# Designing a minibinder against a Ligilactobacillus bacteriocin immunity protein

The surface this binder covers is a helical face of a bacteriocin immunity protein from Ligilactobacillus, where acidic side chains are interspersed with hydrophobic and neutral polar ones.

Target sequence: MTEEQEKLLDISIELGELANQADLYADLLDAYIMDLRRGEPTAQAYLIKLLPKLRDALSSHSKDLYKLSDTVCPED

Starting binder, 72 residues: SLRNMSKEELIEELKKAIKELEKIAKKIEHKYIKERIEEKIQAAKDLIKEDPTPLALINQISKLRNYINFFQ

In silico complex, binder last:
Amino acid sequence: MTEEQEKLLDISIELGELANQADLYADLLDAYIMDLRRGEPTAQAYLIKLLPKLRDALSSHSKDLYKLSDTVCPED
Amino acid sequence: SLRNMSKEELIEELKKAIKELEKIAKKIEHKYIKERIEEKIQAAKDLIKEDPTPLALINQISKLRNYINFFQ
Repeated sequence: MTEEQEKLLDISIELGELANQADLYADLLDAYIMDLRRGEPTAQAYLIKLLPKLRDALSSHSKDLYKLSDTVCPED
Repeated sequence: SLRNMSKEELIEELKKAIKELEKIAKKIEHKYIKERIEEKIQAAKDLIKEDPTPLALINQISKLRNYINFFQ
């Protein structure tokens, strides 16, 4: 495998990981949206606990995307 | 590290992730989160039966590990 092919494979794997992280966040949000729609009495308490974790995860996700962008095109 | 594993090693890593996530799912009380986790577990089990590519296995391991890490 050429050096260029190995770099593309690494990027592909990292993109998959980032996509999977976004899927996790969407799954968690969907679960709590369903709680809210159904009027579950604990929905607000779960959201208060979830939202800071999701904020931090999204912030980290953004940083990882910028790092991958630099890997693809380092002249930025 | 997953990139350097054989297909057999990747299947074993996926089976380990399945077992770990099954333990987590038993402890989760939230109905819809539990259902989502169980759906991911079933998709991983189904993938093993379908003669998957190494990349498909790596992707599936990553999905399960994301859940495992979030709910530790």

All structures here are computed models of the two proteins together, and all outcomes are predictions, not measurements.

The binder's second helix and the loop before it lie along target D27 to R38, while its third helix runs past target I13, N20 and L24. Each candidate is built from, and compared with, the best design so far, called the reference.

## S62→K

Binder S62, in the third helix, hydrogen-bonds to target N20. Which is predicted to bind more tightly, the S62→K candidate or the reference?

The reference. With lysine, the binder cannot be placed reliably on the target. A long side chain probably does not fit where serine's small hydroxyl sits.

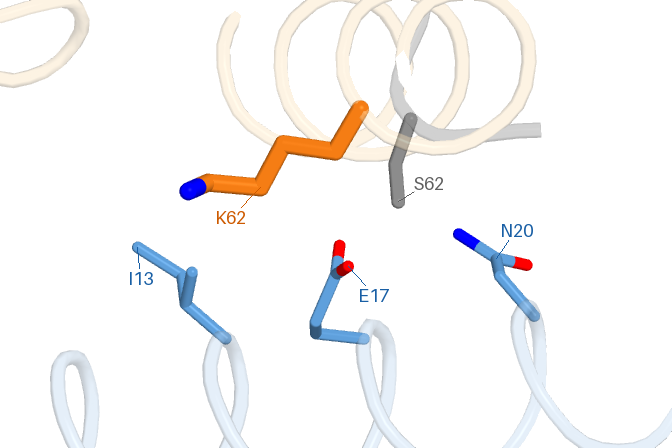
S62→K beside target I13, E17 and N20, with the old side chain gray, the new one orange and target residues blue. Throughout, dashed lines are the polar contacts of just the one model drawn; only those that persist from model to model count as bonds in the text.

## I41→V

Binder I41, in the second helix, has no lasting contact with the target. After I41→V, is the binder expected to bind more or less avidly?

Apparently neither. Valine makes no steady contact either, so trimming one methyl group probably leaves the interface undisturbed.

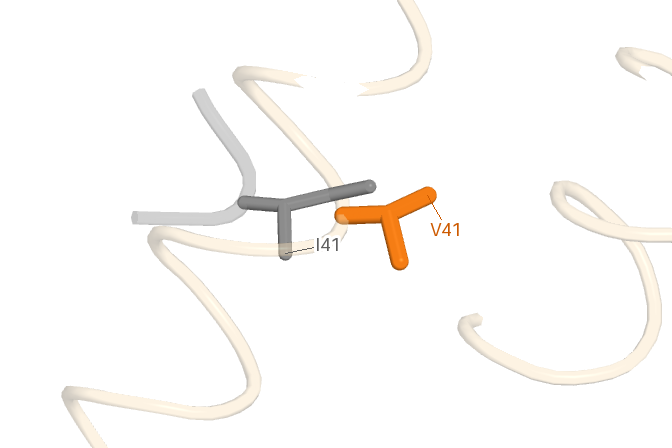
I41→V, with no target residue close enough to draw.

## N59→T

Binder N59, in the third helix, makes backbone and side-chain hydrogen bonds with target N20. Is N59→T an upgrade for predicted binding?

No, it is a downgrade, and the modelled arrangement becomes uncertain. Threonine is polar, but shorter and branched, and probably cannot reproduce the bonding of asparagine's amide.

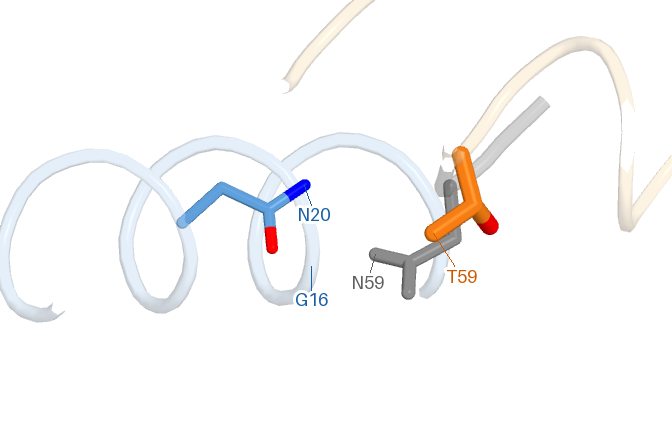
N59→T with target G16 and N20.

## L55→E

Binder L55, early in the third helix, rests against target L9 and I13. Does L55→E strengthen the modelled hold on the target?

No, it stays roughly where it is. Glutamate finds no steady partner, and binder I58 also loses target I13. This hydrophobic patch seems to contribute little.

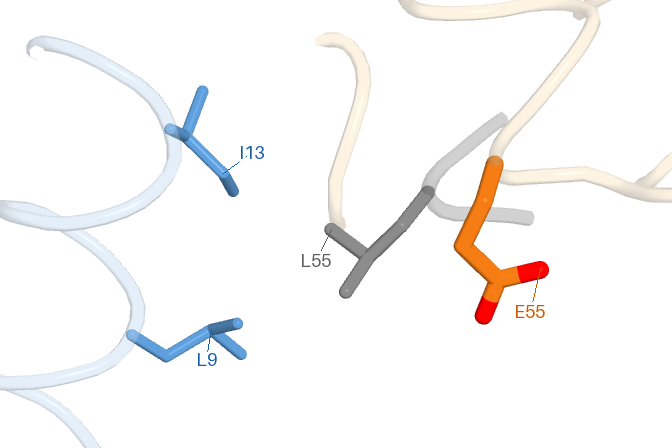
L55→E with target L9 and I13.

## I33→T

Binder I33, in the second helix, leans on target L28. Is the I33→T candidate predicted to be a stronger or weaker binder?

Neither, it is about on par. Threonine only grazes target L28 and A31, and binder I58 loses target I13. Isoleucine's full bulk appears dispensable here.

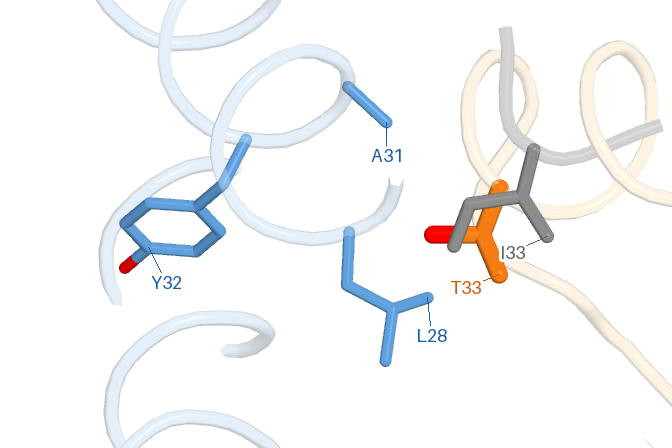
I33→T with target L28, A31 and Y32.

## K63→E

Binder K63, in the third helix, lies against target N20. Does predicted binding get worse or better with K63→E?

Worse, most likely, and no dependable bound arrangement emerges. The change turns a positive charge negative, which plausibly suits this acidic face poorly.

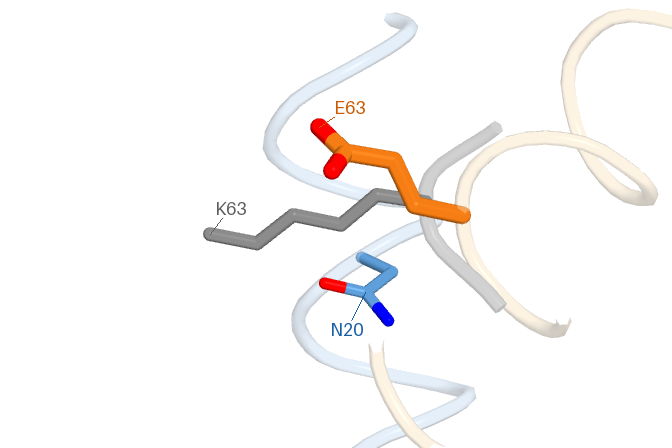
K63→E with target N20.

## K63→I

Here the same lysine beside target N20 becomes isoleucine. Compare K63→I with the reference: which binds more tightly in the models?

The K63→I candidate, which becomes the reference. Isoleucine still meets target N20. Binder S62 gains a hydrogen bond to target E17 and binder R36 settles against target D27, although binder N59 loses its backbone bond to N20. A compact, uncharged side chain may seat the helix better than a flexible lysine.

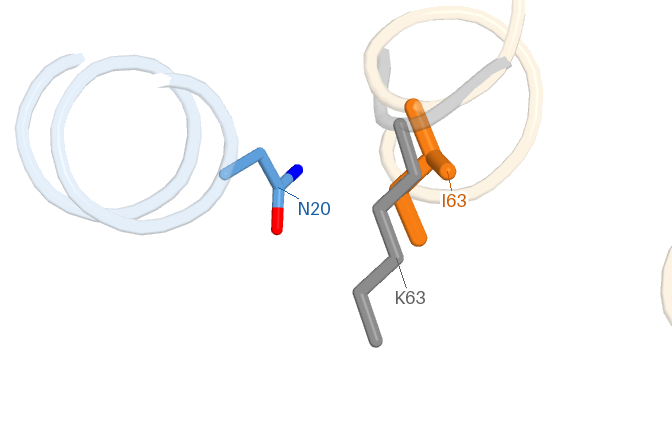
K63→I with target N20.

## N66→L

Binder N66, a turn further along, touches target Q21. After N66→L, is binding predicted to be more or less avid?

Less avid, it seems. Leucine reaches both target N20 and Q21, but binder S62 loses its hydrogen bonds to target E17 and N20. In this setting, the added packing apparently does not repay that loss.

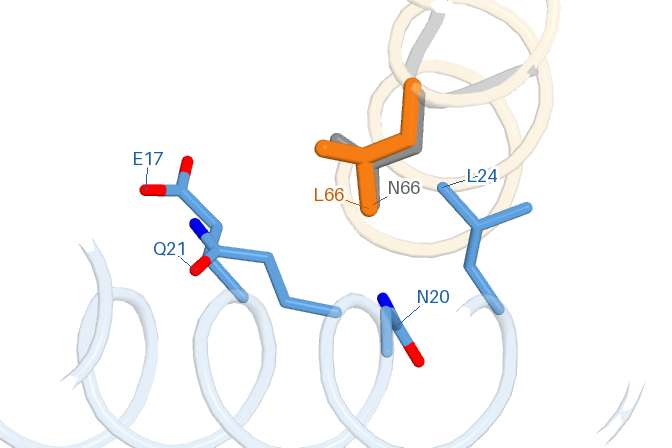
N66→L with target E17, N20, Q21 and L24.

## N59→L

In the reference, binder N59 retains a hydrogen bond to target N20. Do the predictions make N59→L an upgrade?

No, it is a steep downgrade, with no trustworthy placement of the binder. Leucine resembles asparagine in shape but has no polar group, which suggests that the amide is what matters.

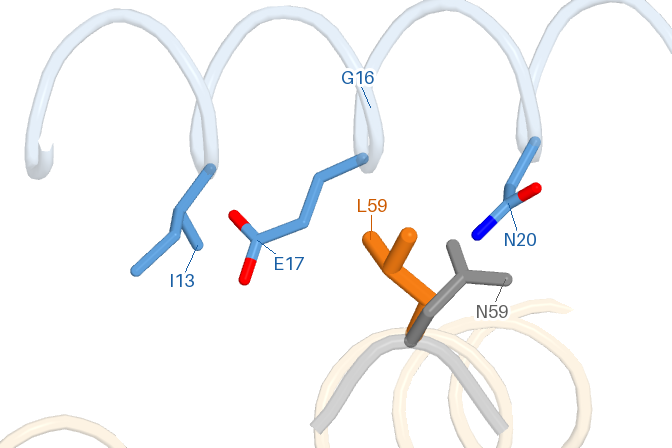
N59→L with target I13, G16, E17 and N20.

## L55→F and N59→L

Binder L55 touches target L9 and I13, while binder N59 bonds to target N20. Are L55→F and N59→L together expected to strengthen the binder's hold?

No, it gets much weaker, and the docking is again uncertain. N59→L alone does similar damage, so it is the likely cause, and the larger phenylalanine offers no rescue.

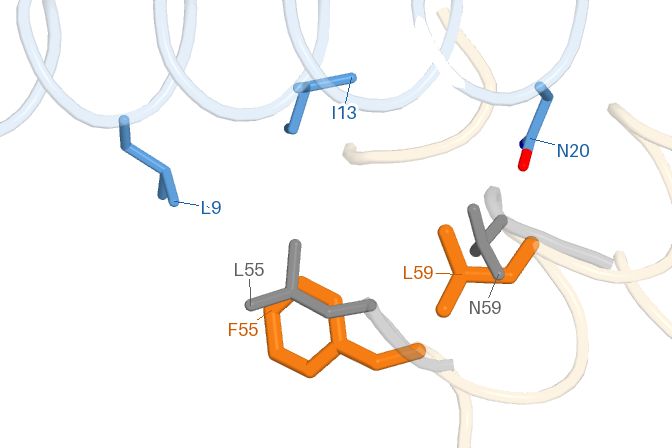
L55→F and N59→L with target L9, I13 and N20.

## K40→L

Binder K40, in the second helix, forms a salt bridge with target D27 in the starting design but only brushes it in the reference. Is K40→L a stronger or weaker binder by prediction?

Neither, it is about level. Leucine makes no lasting contact, and binder R3 loses its packing against target D10. The lysine seems to add little here.

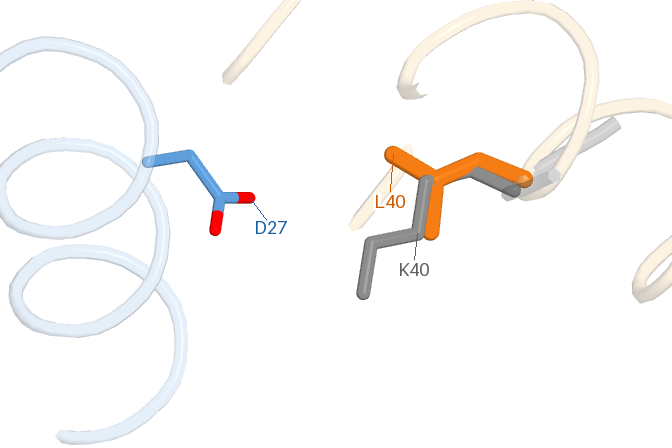
K40→L with target D27.

## N66→Q

Binder N66 still sits against target Q21. Does modelled binding get worse or better with N66→Q?

Most likely neither. Glutamine touches target N20 and Q21, and binder S62 loses its bond to target E17 but keeps the one to N20. Leucine here cost both, hinting that the N20 bond matters more.

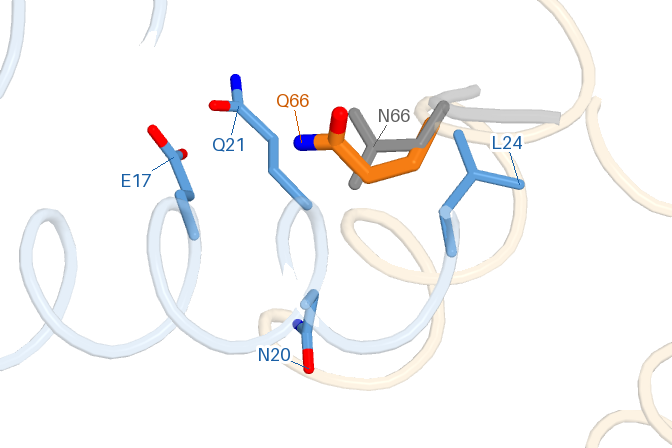
N66→Q with target E17, N20, Q21 and L24.

## F70→Y

Binder F70, near the end of the third helix, nestles among target L24, L28, L50 and K53, with a backbone hydrogen bond to K53. Which is expected to bind more tightly, F70→Y or the reference?

The F70→Y candidate, and the change is carried forward. Tyrosine contacts target Y25, L28, L50 and K53, giving up L24 and the backbone bond. Binder I33 gains target Y32, while the binder's own Y32 loses target M34 and R38. A ring with a polar tip may suit this partly hydrophobic, partly polar site, though the contacts do not settle the reason.

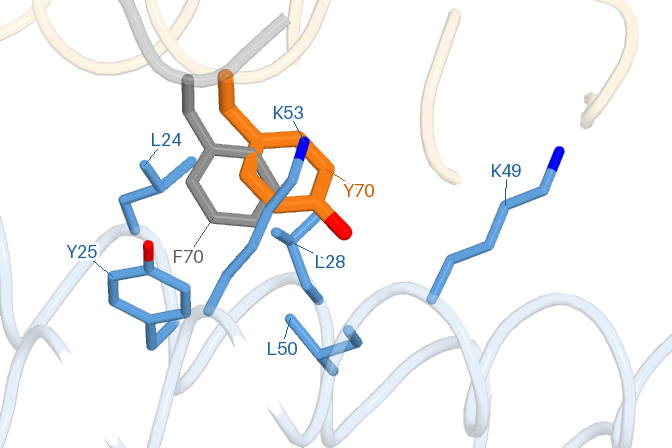
F70→Y with target L24, Y25, L28, K49, L50 and K53.

## R36→E and I63→D

Binder R36, in the second helix, lies against target D27, and binder I63 against target N20. After R36→E and I63→D, is the computed binding more or less avid?

Less avid, it seems. Binder E36 puts a negative charge close to target D27. Binder D63 still touches target N20, and binder N59 trades its side-chain bond to N20 for a backbone one. Repulsion is a likely cause, but the two changes cannot be separated.

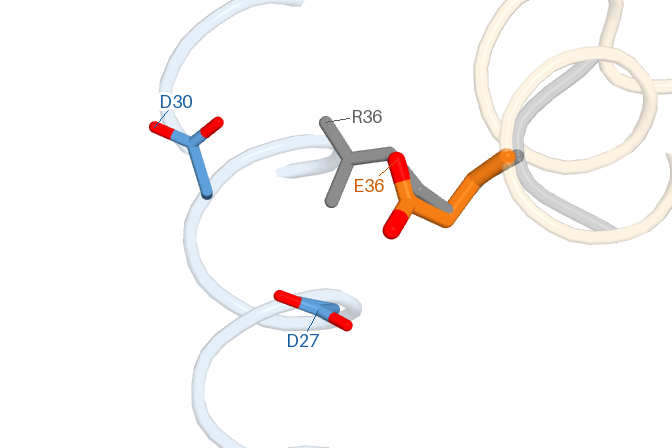
R36→E with target D27 and D30.

## Y70→E

Binder Y70 contacts target Y25, L28, L50 and K53. Is Y70→E a predicted upgrade?

No, it is a sideways move. Glutamate keeps target L28 and forms a salt bridge with target K53, while several contacts shift elsewhere. The charge pair may make up for the lost ring packing, so an acid is tolerable where it has a positive partner.

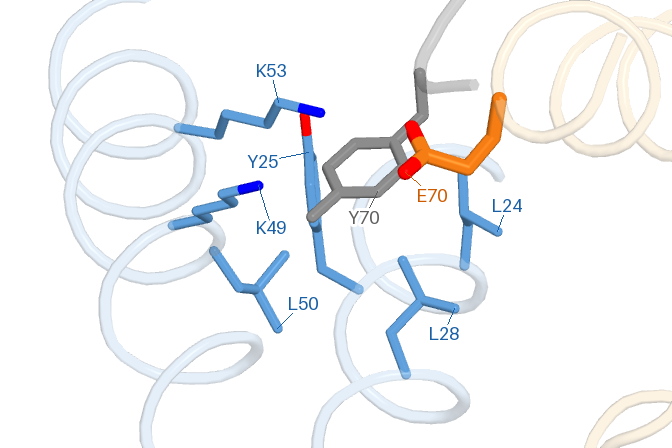
Y70→E with target L24, Y25, L28, K49, L50 and K53.

## S62→H

Binder S62 now hydrogen-bonds to target E17 and N20. Does S62→H strengthen binding in the models?

No, binding gets far weaker. Histidine presses against target E17 and makes neither hydrogen bond. As with lysine, the likely problem is too much bulk where the helices approach closely.

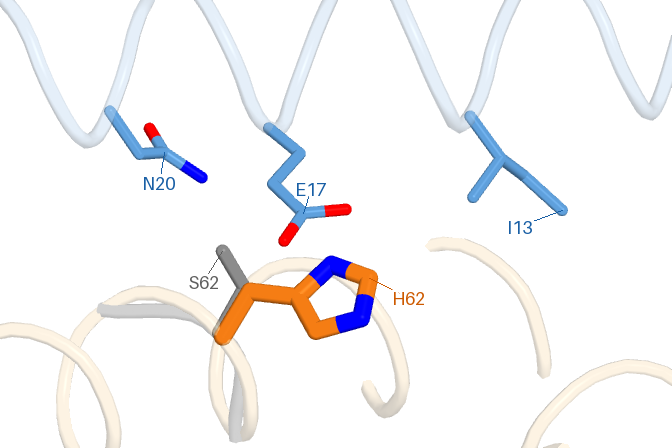
S62→H with target I13, E17 and N20.

## H30→S and R36→K

Binder H30, in the loop before the second helix, touches target Y32, D35 and Y46 and hydrogen-bonds to D35. Binder R36 rests on target D27. Is the candidate with H30→S and R36→K predicted to be stronger or weaker?

Stronger, and both changes enter the reference. Serine keeps the bond to target D35 with less bulk, lysine forms salt bridges with target D27 and D30, and binder Y32 regains target M34 and R38. The charge pairing is a plausible source of the gain, though neither change is tried alone.

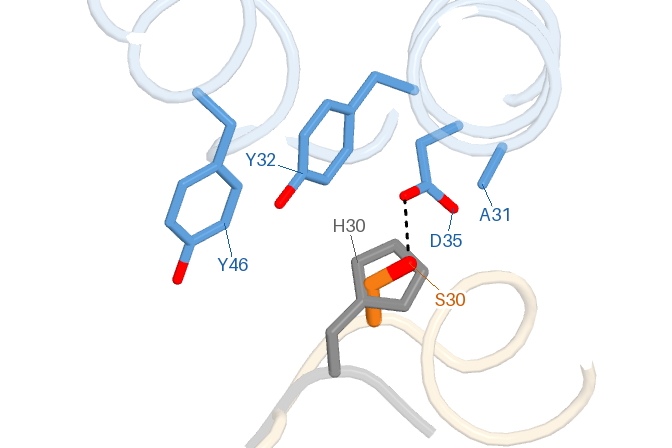
H30→S with target A31, Y32, D35 and Y46.

## I33→E and Y67→N

Binder I33 touches target L28, A31 and Y32. Binder Y67, in the third helix, covers target L24 and hydrogen-bonds to target D27. Is binding expected to get worse or better with I33→E and Y67→N?

Worse, most likely. Glutamate gains a hydrogen bond to target Y32 but loses A31. Asparagine keeps target L24 but not the D27 bond, and binder F71 leaves target L28. Poorer cover of these hydrophobic residues may be responsible, and either change could contribute.

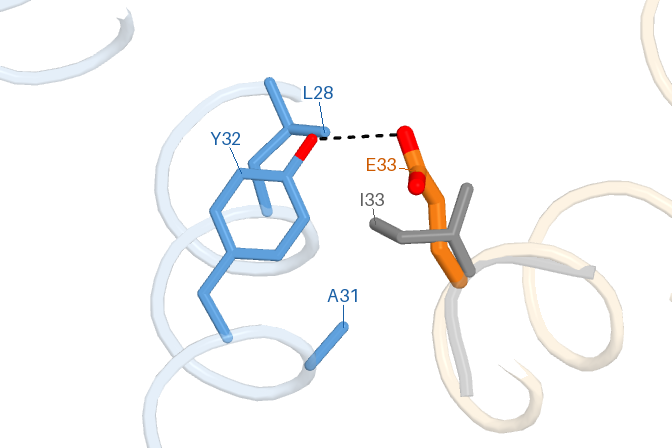
I33→E with target L28, A31 and Y32.

## Y32→I, N66→L and Y67→W

Binder Y32, in the second helix, contacts target A31, M34, D35 and R38. Binder N66 touches target Q21 and L24, and binder Y67 meets target L24 and bonds to D27. Which is predicted to bind more tightly, the candidate with Y32→I, N66→L and Y67→W or the reference?

The candidate, so all three changes are kept. Isoleucine retains target A31 and M34, leucine touches target N20 and Q21, and tryptophan spans target L24, D27 and L28. Binder K36 also gains target A31.

Broader hydrophobic packing may explain the gain, but no single change can take the credit. N66→L was unfavorable alone in an earlier reference. This time binder S62 keeps its bond to target N20, so the leucine's effect may depend on its surroundings.

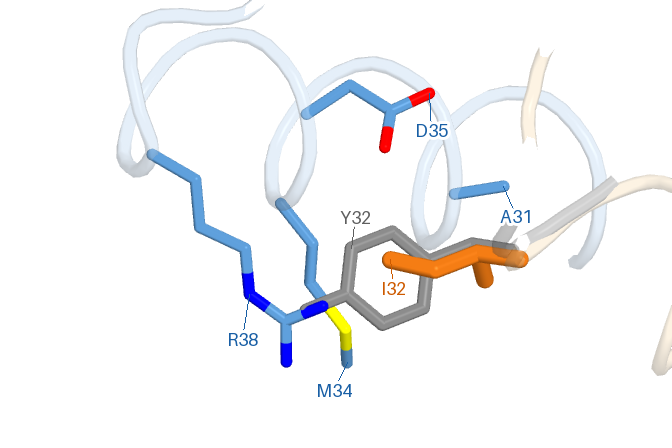
Y32→I with target A31, M34, D35 and R38.

## The resulting design

The best design overall carries H30→S, Y32→I, R36→K, K63→I, N66→L, Y67→W and F70→Y. It is predicted to bind far better than the starting design, and its interface is modelled with confidence.

Final sequence: SLRNMSKEELIEELKKAIKELEKIAKKIESKIIKEKIEEKIQAAKDLIKEDPTPLALINQISILRLWINYFQ

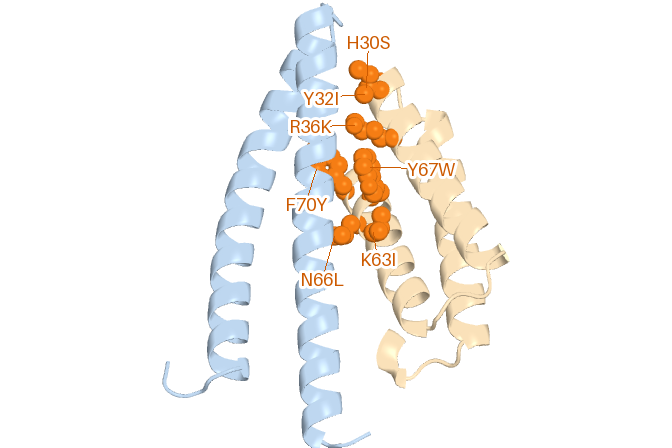
The final complex, with the target pale blue, the binder pale orange and side chains that differ from the start as orange spheres.

## What this target wants from a binder

The predictions point to target N20 as the most demanding site. They favor asparagine at binder position 59 and a small serine at 62, both hydrogen-bonded to it, with isoleucine alongside at 63. Leucine at 66 appears acceptable when the serine's bond survives.

Around target L24 and L28, they favor large aromatic side chains, with tryptophan at binder 67 and tyrosine at 70, although glutamate at 70 does about as well by pairing with target K53. Along target D27 to D35, the favored combination is lysine at binder 36 between the aspartates, serine at 30, and isoleucines at 32 and 33, with support coming mostly from grouped changes. Binder positions 40, 41 and 55 look tolerant of the single changes tried.

The models disfavor replacing binder N59, enlarging S62, or placing an acid at 63. They also give reason to avoid a negative charge at 36, and any added packing that costs the hydrogen bonds to target N20.